Scientist: The target is a gammaproteobacterial peptidase S24/S26A/S26B/S26C domain-containing protein: MSPISLQVLGDSMAPEFPDGCVVVSEPAGAVHDGCYVIADYKGETILRQLRLTAGEWYLEPLNSKYPHLKIDGPENIRGIVIQRAGRRRADRRSYL
The starting antibody Fv is: VH: EVQLVESGGGLVQPKGSLKLSCATSGFTFSDFSMHWVRQAPGKDLEWVARIRSKDLDYATYYAASVKDRITISRDDSQSMLYLEMNSLRSEDTAMYYCVRNDPNSKFSSMGFWGQGTTLTVSS VL: EIQMTQTTSSLSASLGDRVTISCRASQDIYNILNWYQQQPDGAVKLLIYYSDNLQSGVPSRFSGSGSGTDYSLTITNLEQEDIATYFCQQSNFRYITFGGGTKLEIK

The predicted pose of the binder on its target:
């Protein structure tokens, strides 16, 4: 399975993932609470932080201006973010 | 049945303004991202603008060719999509399609298209 | 923005033929590539999403393939209803872009 990259649109994941940055993900496998995911939501593919609480699945923004989005489960998750890409080396990050 | 019906096209003079409408039915409009896509006579499809659903903060995105002259908007209470166009040019002459994202296809694919409305800009 | 190129602008084939329509992106689009059919009357429908997934209700004689910058739409057992123009489209980046289209005619 090939990695999935996505350009982040908007500021919902600022400041960690600013508008226009590109994230790299591996295909979703075992996810965990707090990981960053590329997910499908209402026909859009978006970047969010996954929250798993008492069997409930949420896509959470890092920017508090935006709502938490409830999802039905793992079928919405397309990938787990492993890297934030950047033109400068200082702008690149890896995630576990 | 999903229906997307465009209206408001017509003949306008250069530098004029026009507002296109798309009346929608058969789905929960507030749940979907919407687009306008245009096609000049005998030419390619060109994406014009996107407005995301309420849950995605109604975020708007525009093609570079139309930025600052065109505004996409929506009225979820009336299930209407709009495209307001100012400073019209001859290259804006096209068929304009109202388009909804497909809920089951991933990656912002455009699953449902209206029949279009024609805008003609002439001197 | 990403340029999408369909070098073949028109293509003629016979009923029952297999045809392949090519699409090239100016950079890697990570398989986020869709195919659309536009009928002669202007009606447009989605055929393929994410490079190779068949949209519900589309005949199985349509298929997609490719990765990176190079993608293809294949139609087998051509039928009269397949007379149309075919567009590729990427949606991975801020600016959504379409290819120039390939018009398919039946001899």
């Amino acid at each position: 399975m090939s990695p999935i990259s996505l350009q982040v649109l908007g500021d919902s994941m600022a400041p960690e993932f600013p508008d226009g940055c590109v994230v790299v993900s591996e295909p979703a496998g075992a996810v965990h609470d707090g990981c960053y995911v590329i997910a499908d939501y209402k026909g859009e593919t978006i970047l969010r932080q996954l929250r798993l609480t008492a069997g409930e699945w949420y896509l959470e923004p890092l920017n508090s201006k935006y709502p938490h989005l409830k999802i039905d489960g793992p079928e919405n998750i397309r990938g787990i973010v492993i890297q934030r890409a950047g033109r400068r080396r200082a702008d690149r990050r890896s995630y576990l | 049945e999903v229906q997307l019906v465009e209206s408001g096209g017509g003949l306008v003079q250069p530098k004029g303004s026009l507002k296109l409408s798309c009346a929608t039915s058969g789905f929960t409009f507030s749940d979907f991202s919407m687009h306008w896509v245009r096609q000049a006579p005998g030419k390619d499809l060109e994406w014009v603008a996107r407005i995301r659903s309420k849950d995605l903060d109604y975020a708007t995105y525009y093609a570079a060719s139309v930025k600052d002259r065109i505004t996409i908007s929506r009225d979820d209470s009336q299930s209407m999509l709009y495209l307001e166009m100012n400073s019209l040019r001859s290259e804006d002459t096209a068929m304009y399609y109202c388009v909804r994202n497909d809920p089951n296809s991933k990656f912002s694919s455009m699953g449902f298209w209206g029949q279009g409305t024609t805008l003609t800009v002439s001197s | 923005e990403i340029q999408m190129t369909q070098t073949t602008s028109s293509l003629s084939a016979s009923l029952g033929d297999r045809v392949t329509i090519s699409c090239r992106a100016s950079q890697d689009i990570y398989n986020i590539l869709n195919w659309y059919q536009q009928q002669p009357d202007g009606a447009v429908k989605l055929l393929i999403y994410y490079s190779d997934n068949l949209q519900s209700g589309v005949p199985s004689r349509f298929s997609g393939s490719g990765s990176g910058t190079d993608y293809s739409l294949t139609i087998t057992n051509l039928e009269q209803e397949d007379i149309a123009t075919y567009f590729c489209q990427q949606s991975n980046f801020r600016y959504i872009t379409f290819g120039g289209g390939t018009k398919l005619e039946i001899k």
How does it sit?

Colleague: All structures and binding changes here are computed, and none is confirmed by measurement. Numbering runs sequentially along each chain; antibody residues are marked heavy or light, and unmarked ones are the target's.

The heavy chain surrounds E44, on a target strand, with hydrogen bonds from heavy S33, N101 and S108 and salt bridges from heavy R50 and R52. Heavy D31 and D55 pair with K42, and heavy F107 lies against T45. Light Y30 meets S5, light F93 meets Q7, and light R94 reaches L9 and D19.

Scientist: The first round is heavy R50K, in CDR-H2. I claim it binds better than the start. Agree or disagree?

Colleague: Disagree; it's predicted to be about equal. Lysine keeps the salt bridge to E44, so either positive side chain seems to serve, although heavy K106 loses its packing against R78. The start remains the incumbent, our best design so far.

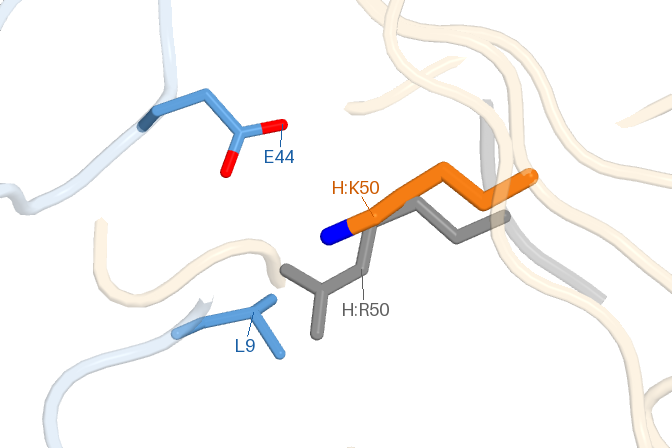
Heavy R50K near target L9 and E44, with the old side chain gray, the new one orange and target residues blue. Only one of the repeated predictions is pictured each time, with dashes for its possible hydrogen bonds; a bond that most other predictions lack is treated as absent in the text.

Scientist: Is heavy S108P, in CDR-H3, a neutral change for binding?

Colleague: No, it's predicted to be detrimental. Proline touches T45 but has no hydroxyl to hydrogen-bond with E44, and heavy F107 loses its backbone bond to T45. The rigid ring probably disturbs the loop's fit along that strand.

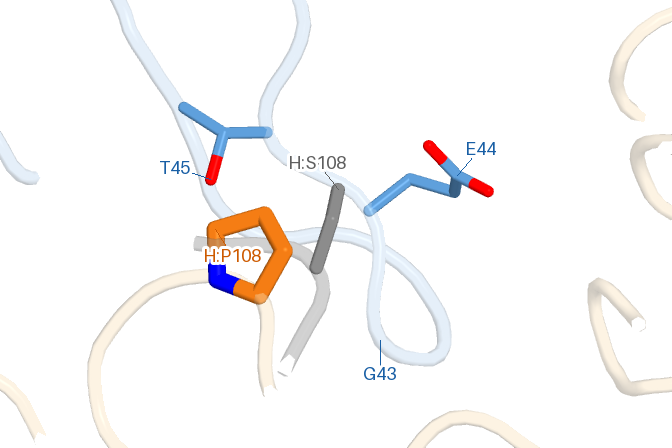
Heavy S108P beside target G43, E44 and T45.

Scientist: What's the binding verdict on heavy S33F, in CDR-H1?

Colleague: Very unfavorable: much weaker predicted binding. Serine sits against E44 and hydrogen-bonds to it. The variant can't be placed reliably, so its contacts are unknown, but a bulky, nonpolar ring likely crowds this polar pocket.

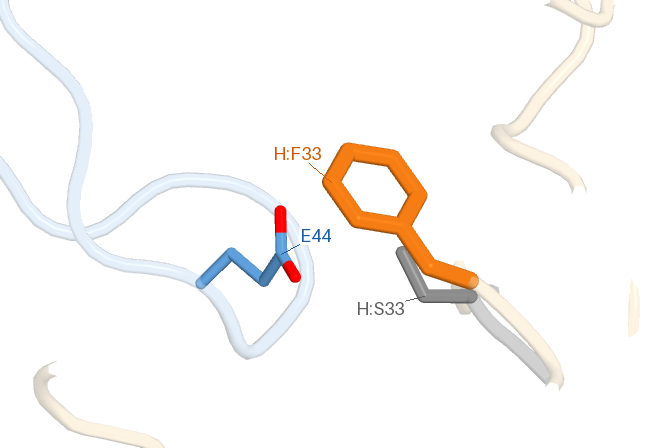
Heavy S33F with target E44.

Scientist: Suppose I say heavy D55N+L56I, in CDR-H2, beats the incumbent. Do you agree?

Colleague: I disagree; it's expected to bind worse. Asparagine keeps the hydrogen bond to Y41 and the packing against Y41 and L69, but loses the salt bridge to K42. Isoleucine touches I46 where leucine touched E44, and heavy R52 gains a bond to L9's backbone. The missing charge is a plausible cause, though the substitutions aren't separated.

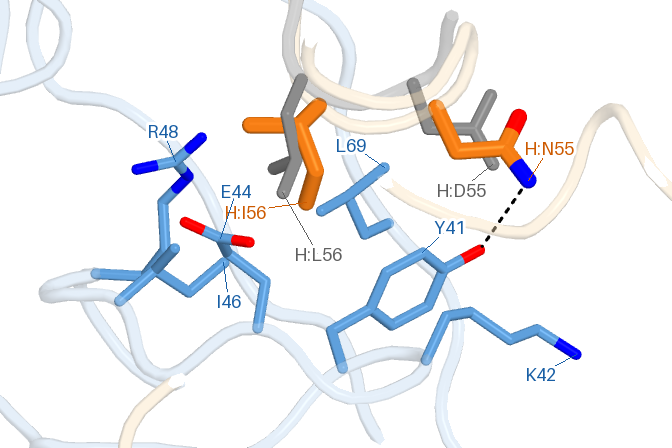
Heavy D55N+L56I among target Y41, K42, E44, I46 and L69.

Scientist: Is heavy D55S alone neutral?

Colleague: No, the prediction is weaker binding. Serine still touches Y41 but gives up the hydrogen bond, the L69 contact and the K42 salt bridge. Heavy S33, R50 and R52 also lose contacts with E44. Both replacements here remove the negative charge, which suggests aspartate helps seat the loop.

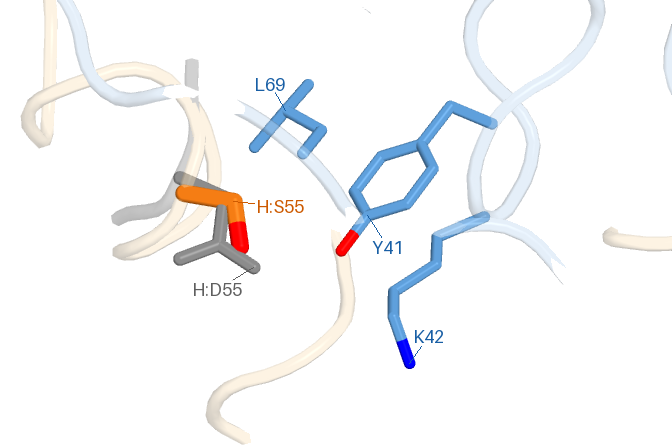
Heavy D55S near target Y41, K42 and L69.

Scientist: What's the verdict on light I29V+Y30F, in CDR-L1?

Colleague: Indifferent: no real predicted change, so the incumbent stays. Light position 29 makes no lasting target contact with either residue. Phenylalanine rests against S5 as tyrosine does, so the hydroxyl appears dispensable.

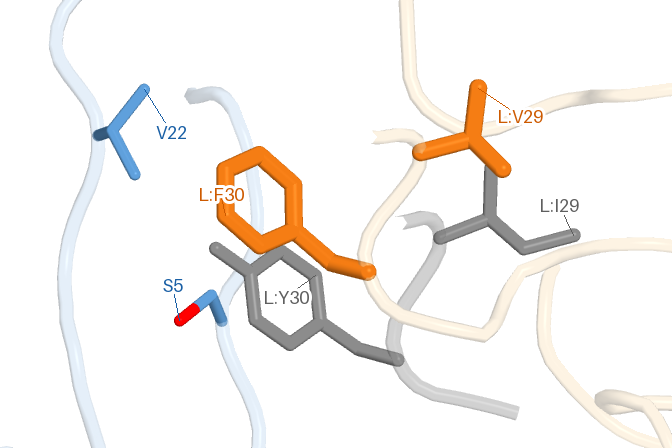
Light I29V+Y30F with target S5 and V22.

Scientist: My next claim is that heavy D57F in CDR-H2, together with light R94I in CDR-L3, makes a better binder. Agree?

Colleague: Disagree; it's predicted to bind far worse. In the incumbent, heavy D57 only grazes Y66, while light R94 lies against L9 and pairs with D19. Isoleucine can't form that salt bridge, but with no trustworthy model of the complex, I can't divide the blame.

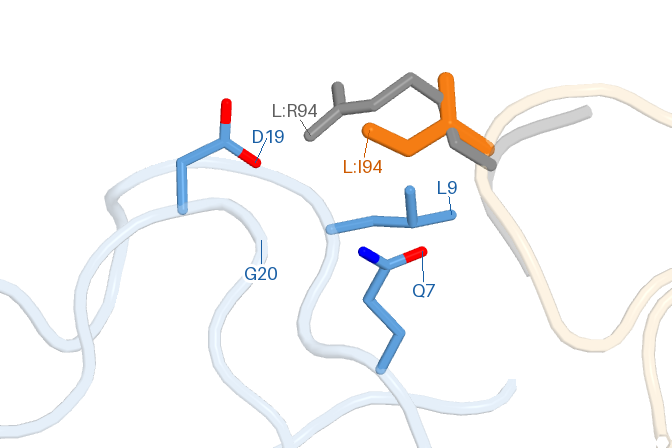
Light R94I near target Q7, L9, D19 and G20.

Scientist: Is heavy K106A+S108F, in CDR-H3, neutral?

Colleague: No, it's computed to be detrimental, and its placement is uncertain. Alanine removes a lysine that lies against D40 and the similarly charged R78. Phenylalanine removes the hydroxyl that bonds to E44. That loss would fit the heavy S108P result, but either substitution could contribute.

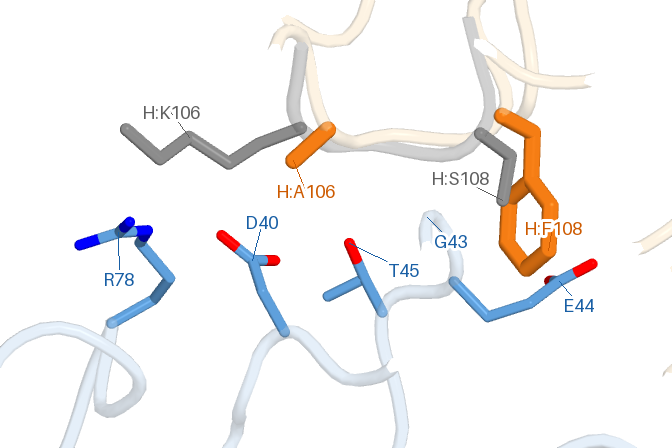
Heavy K106A+S108F laid onto the earlier design's pose, with target D40, G43, E44, T45 and R78.

Scientist: And the verdict on heavy L56R, in CDR-H2?

Colleague: Strongly unfavorable: far weaker predicted binding. Leucine rests against E44, and no dependable pose emerges for arginine. A positive charge near glutamate sounds attractive, but heavy R50 and R52 already pair with it, so another long cation may bring crowding and repulsion.

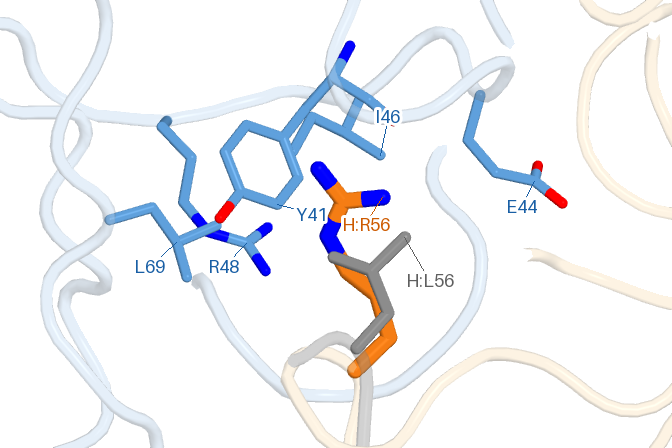
Heavy L56R laid onto the earlier design's pose, near target Y41, E44, I46 and R48.

Scientist: I claim heavy P103A+K106P, in CDR-H3, outdoes the incumbent. Agree or disagree?

Colleague: Agree, it's predicted to bind better and becomes the incumbent. Heavy position 103 only brushes G43, before and after. Proline at heavy 106 gives up the D40 contact but stays against R78, without lysine's positive charge. Relieving that repulsion may help, as may relocating the loop's proline; neither substitution is tested alone.

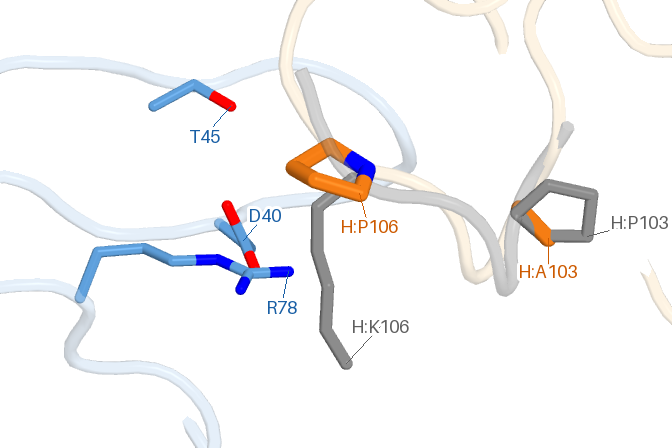
Heavy P103A+K106P with target D40, T45 and R78.

Scientist: On that new incumbent, is heavy A103T+F107N neutral?

Colleague: No, it's expected to weaken binding. Threonine loses alanine's faint contact with G43. Asparagine preserves the backbone hydrogen bond to T45 but not the ring's packing against it. A backbone bond can survive a substitution while useful side-chain contact disappears, which may be the cost here.

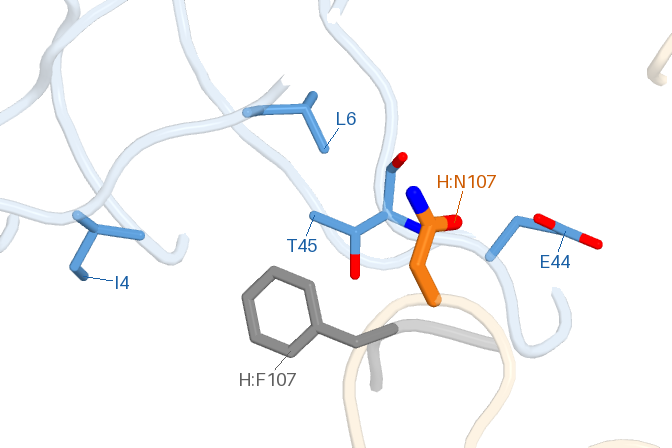
Heavy F107N near target I4, L6, E44 and T45.

Scientist: What's the verdict on heavy F107T by itself?

Colleague: Unfavorable: weaker modelled binding. Threonine hardly reaches T45, and the backbone bond goes too. Both smaller, polar replacements lose packing, so I infer that this position needs a large hydrophobic side chain.

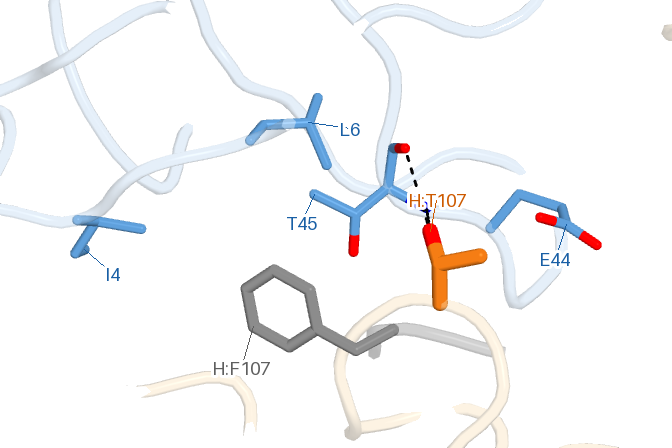
Heavy F107T beside target I4, L6, E44 and T45.

Scientist: Say I claim light R94V, in CDR-L3, is a better binder. Do you agree?

Colleague: No, it's predicted to bind worse. Valine keeps the incumbent's backbone bond to Q7 and its L9 contact, and adds packing against Q7. But the D19 salt bridge disappears, as does the one between heavy R50 and E44. Nonpolar contact apparently can't replace the charge, consistent with the earlier variant carrying light R94I.

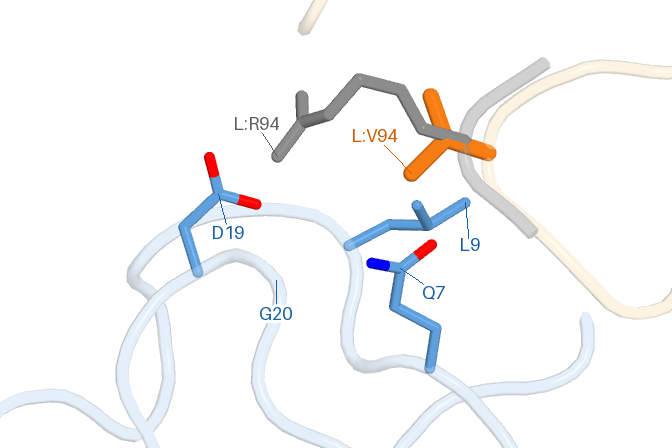
Light R94V with target Q7, L9, D19 and G20.

Scientist: Is light I32V+N92D, spanning CDR-L1 and CDR-L3, neutral?

Colleague: No, it's predicted to be severely detrimental. Light I32 only skims S5, and light N92 skims S5, L6 and Q7. The variant's position on the target is unresolved, and such faint contacts don't explain so large a drop.

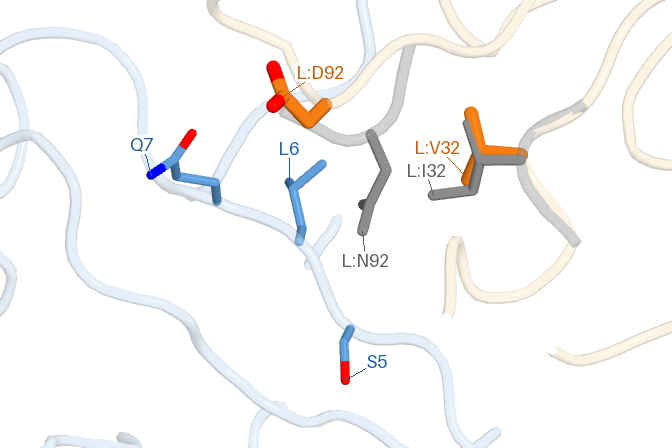
Light I32V+N92D laid onto the earlier design's pose, beside target S5, L6 and Q7.

Scientist: What's the binding verdict on heavy D57L, in CDR-H2?

Colleague: Favorable: stronger predicted binding, making it the incumbent. By this stage the aspartate pairs with K65 and touches Y66. Leucine gives up the salt bridge and nestles against both, plausibly because lysine's hydrocarbon stem and tyrosine's ring offer a nonpolar surface. Heavy R52 also gains contact with L9, and heavy A103 forms a backbone-to-backbone hydrogen bond with G43.

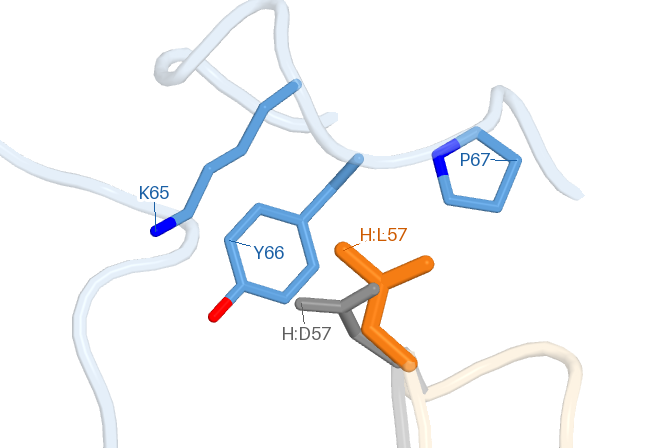
Heavy D57L against target K65, Y66 and P67.

Scientist: I claim heavy L57F+S108G improves on that. Agree or disagree?

Colleague: Disagree; binding is computed to be worse. Phenylalanine keeps Y66 but loses K65, while glycine gives up the E44 hydrogen bond and just grazes G43. The new contacts of heavy R52 and A103 vanish too. Either substitution could be responsible, since phenylalanine is never tried alone at heavy 57 and every variant replacing heavy S108 falls short.

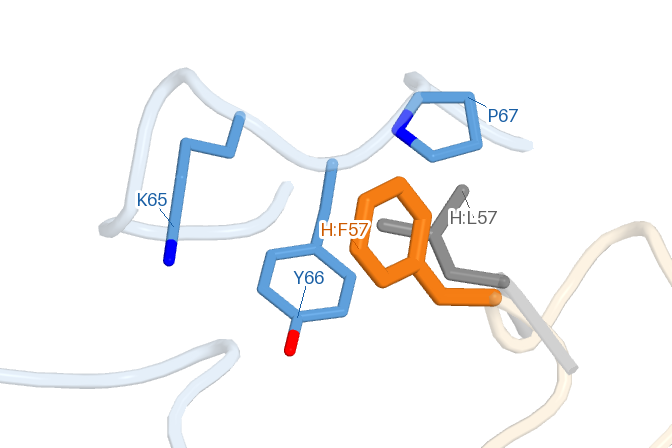
Heavy L57F near target K65, Y66 and P67.

Scientist: Is heavy S109A in CDR-H3, combined with light F93Y in CDR-L3, neutral?

Colleague: No, it's predicted to be beneficial and becomes the incumbent. Heavy position 109 has no persistent target contact either way. Where phenylalanine meets only Q7, tyrosine also lies against V8, L9, D19 and G20, and hydrogen-bonds to D19. That seems to outweigh the lost packing of heavy S33 against E44 and light Y30 against I4, and the lost bond from heavy N101 to G43's backbone. Tyrosine is the likelier contributor, though alanine could act through loop shape.

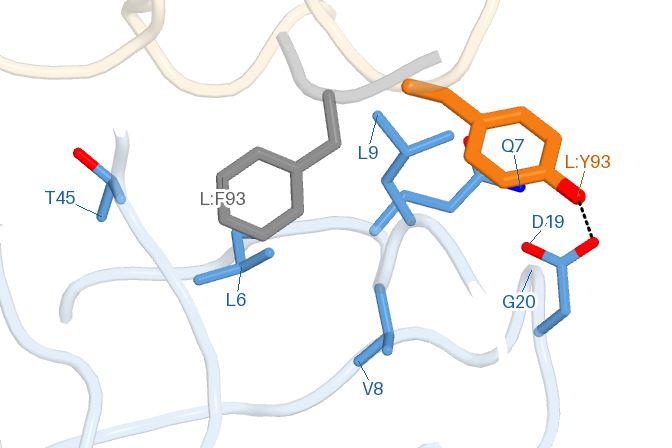
Light F93Y among target Q7, V8, L9, D19 and G20.

Scientist: Which design is best overall?

Colleague: This incumbent, carrying heavy D57L+P103A+K106P+S109A and light F93Y. It has a confidently modelled interface and is predicted to bind far better than the start. Its sequence is: VH: EVQLVESGGGLVQPKGSLKLSCATSGFTFSDFSMHWVRQAPGKDLEWVARIRSKDLLYATYYAASVKDRITISRDDSQSMLYLEMNSLRSEDTAMYYCVRNDANSPFSAMGFWGQGTTLTVSS VL: EIQMTQTTSSLSASLGDRVTISCRASQDIYNILNWYQQQPDGAVKLLIYYSDNLQSGVPSRFSGSGSGTDYSLTITNLEQEDIATYFCQQSNYRYITFGGGTKLEIK

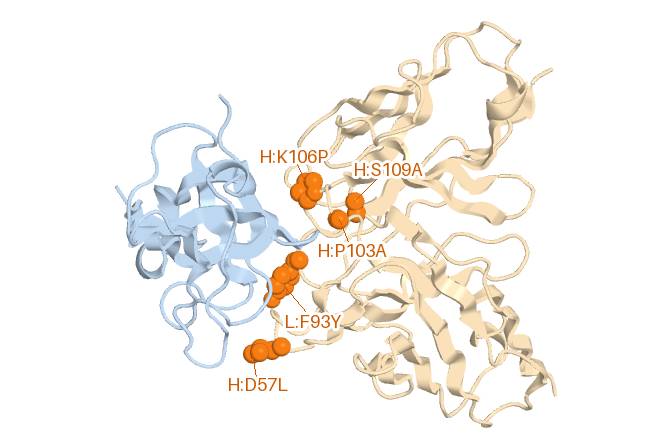
The whole final complex, target pale blue and binder pale orange, with side chains that differ from the start as orange spheres.

Scientist: So what does this target want from a binder?

Colleague: The predictions favor a polar pocket around E44, with small hydroxyl side chains at heavy S33 and S108, the amide of heavy N101 and the charge of heavy R52. They favor aspartate at heavy 55, against Y41 and L69, although its K42 salt bridge is absent from the final model, where heavy D31 still pairs with K42.

Around that pocket they favor nonpolar packing: heavy L56 against E44 and I46, heavy L57 against K65 and Y66, and heavy F107 against L6, T45 and R78. Uncharged heavy P106 suits R78, at least alongside heavy A103. On the light side, they favor light Y93 and R94 converging on D19.

They disfavor bulk at heavy 33, arginine at heavy 56, small polar residues at heavy 107, and removing the hydroxyl at heavy 108 or the charge at light 94. The light I32V+N92D pair is also best avoided, however conservative it looks.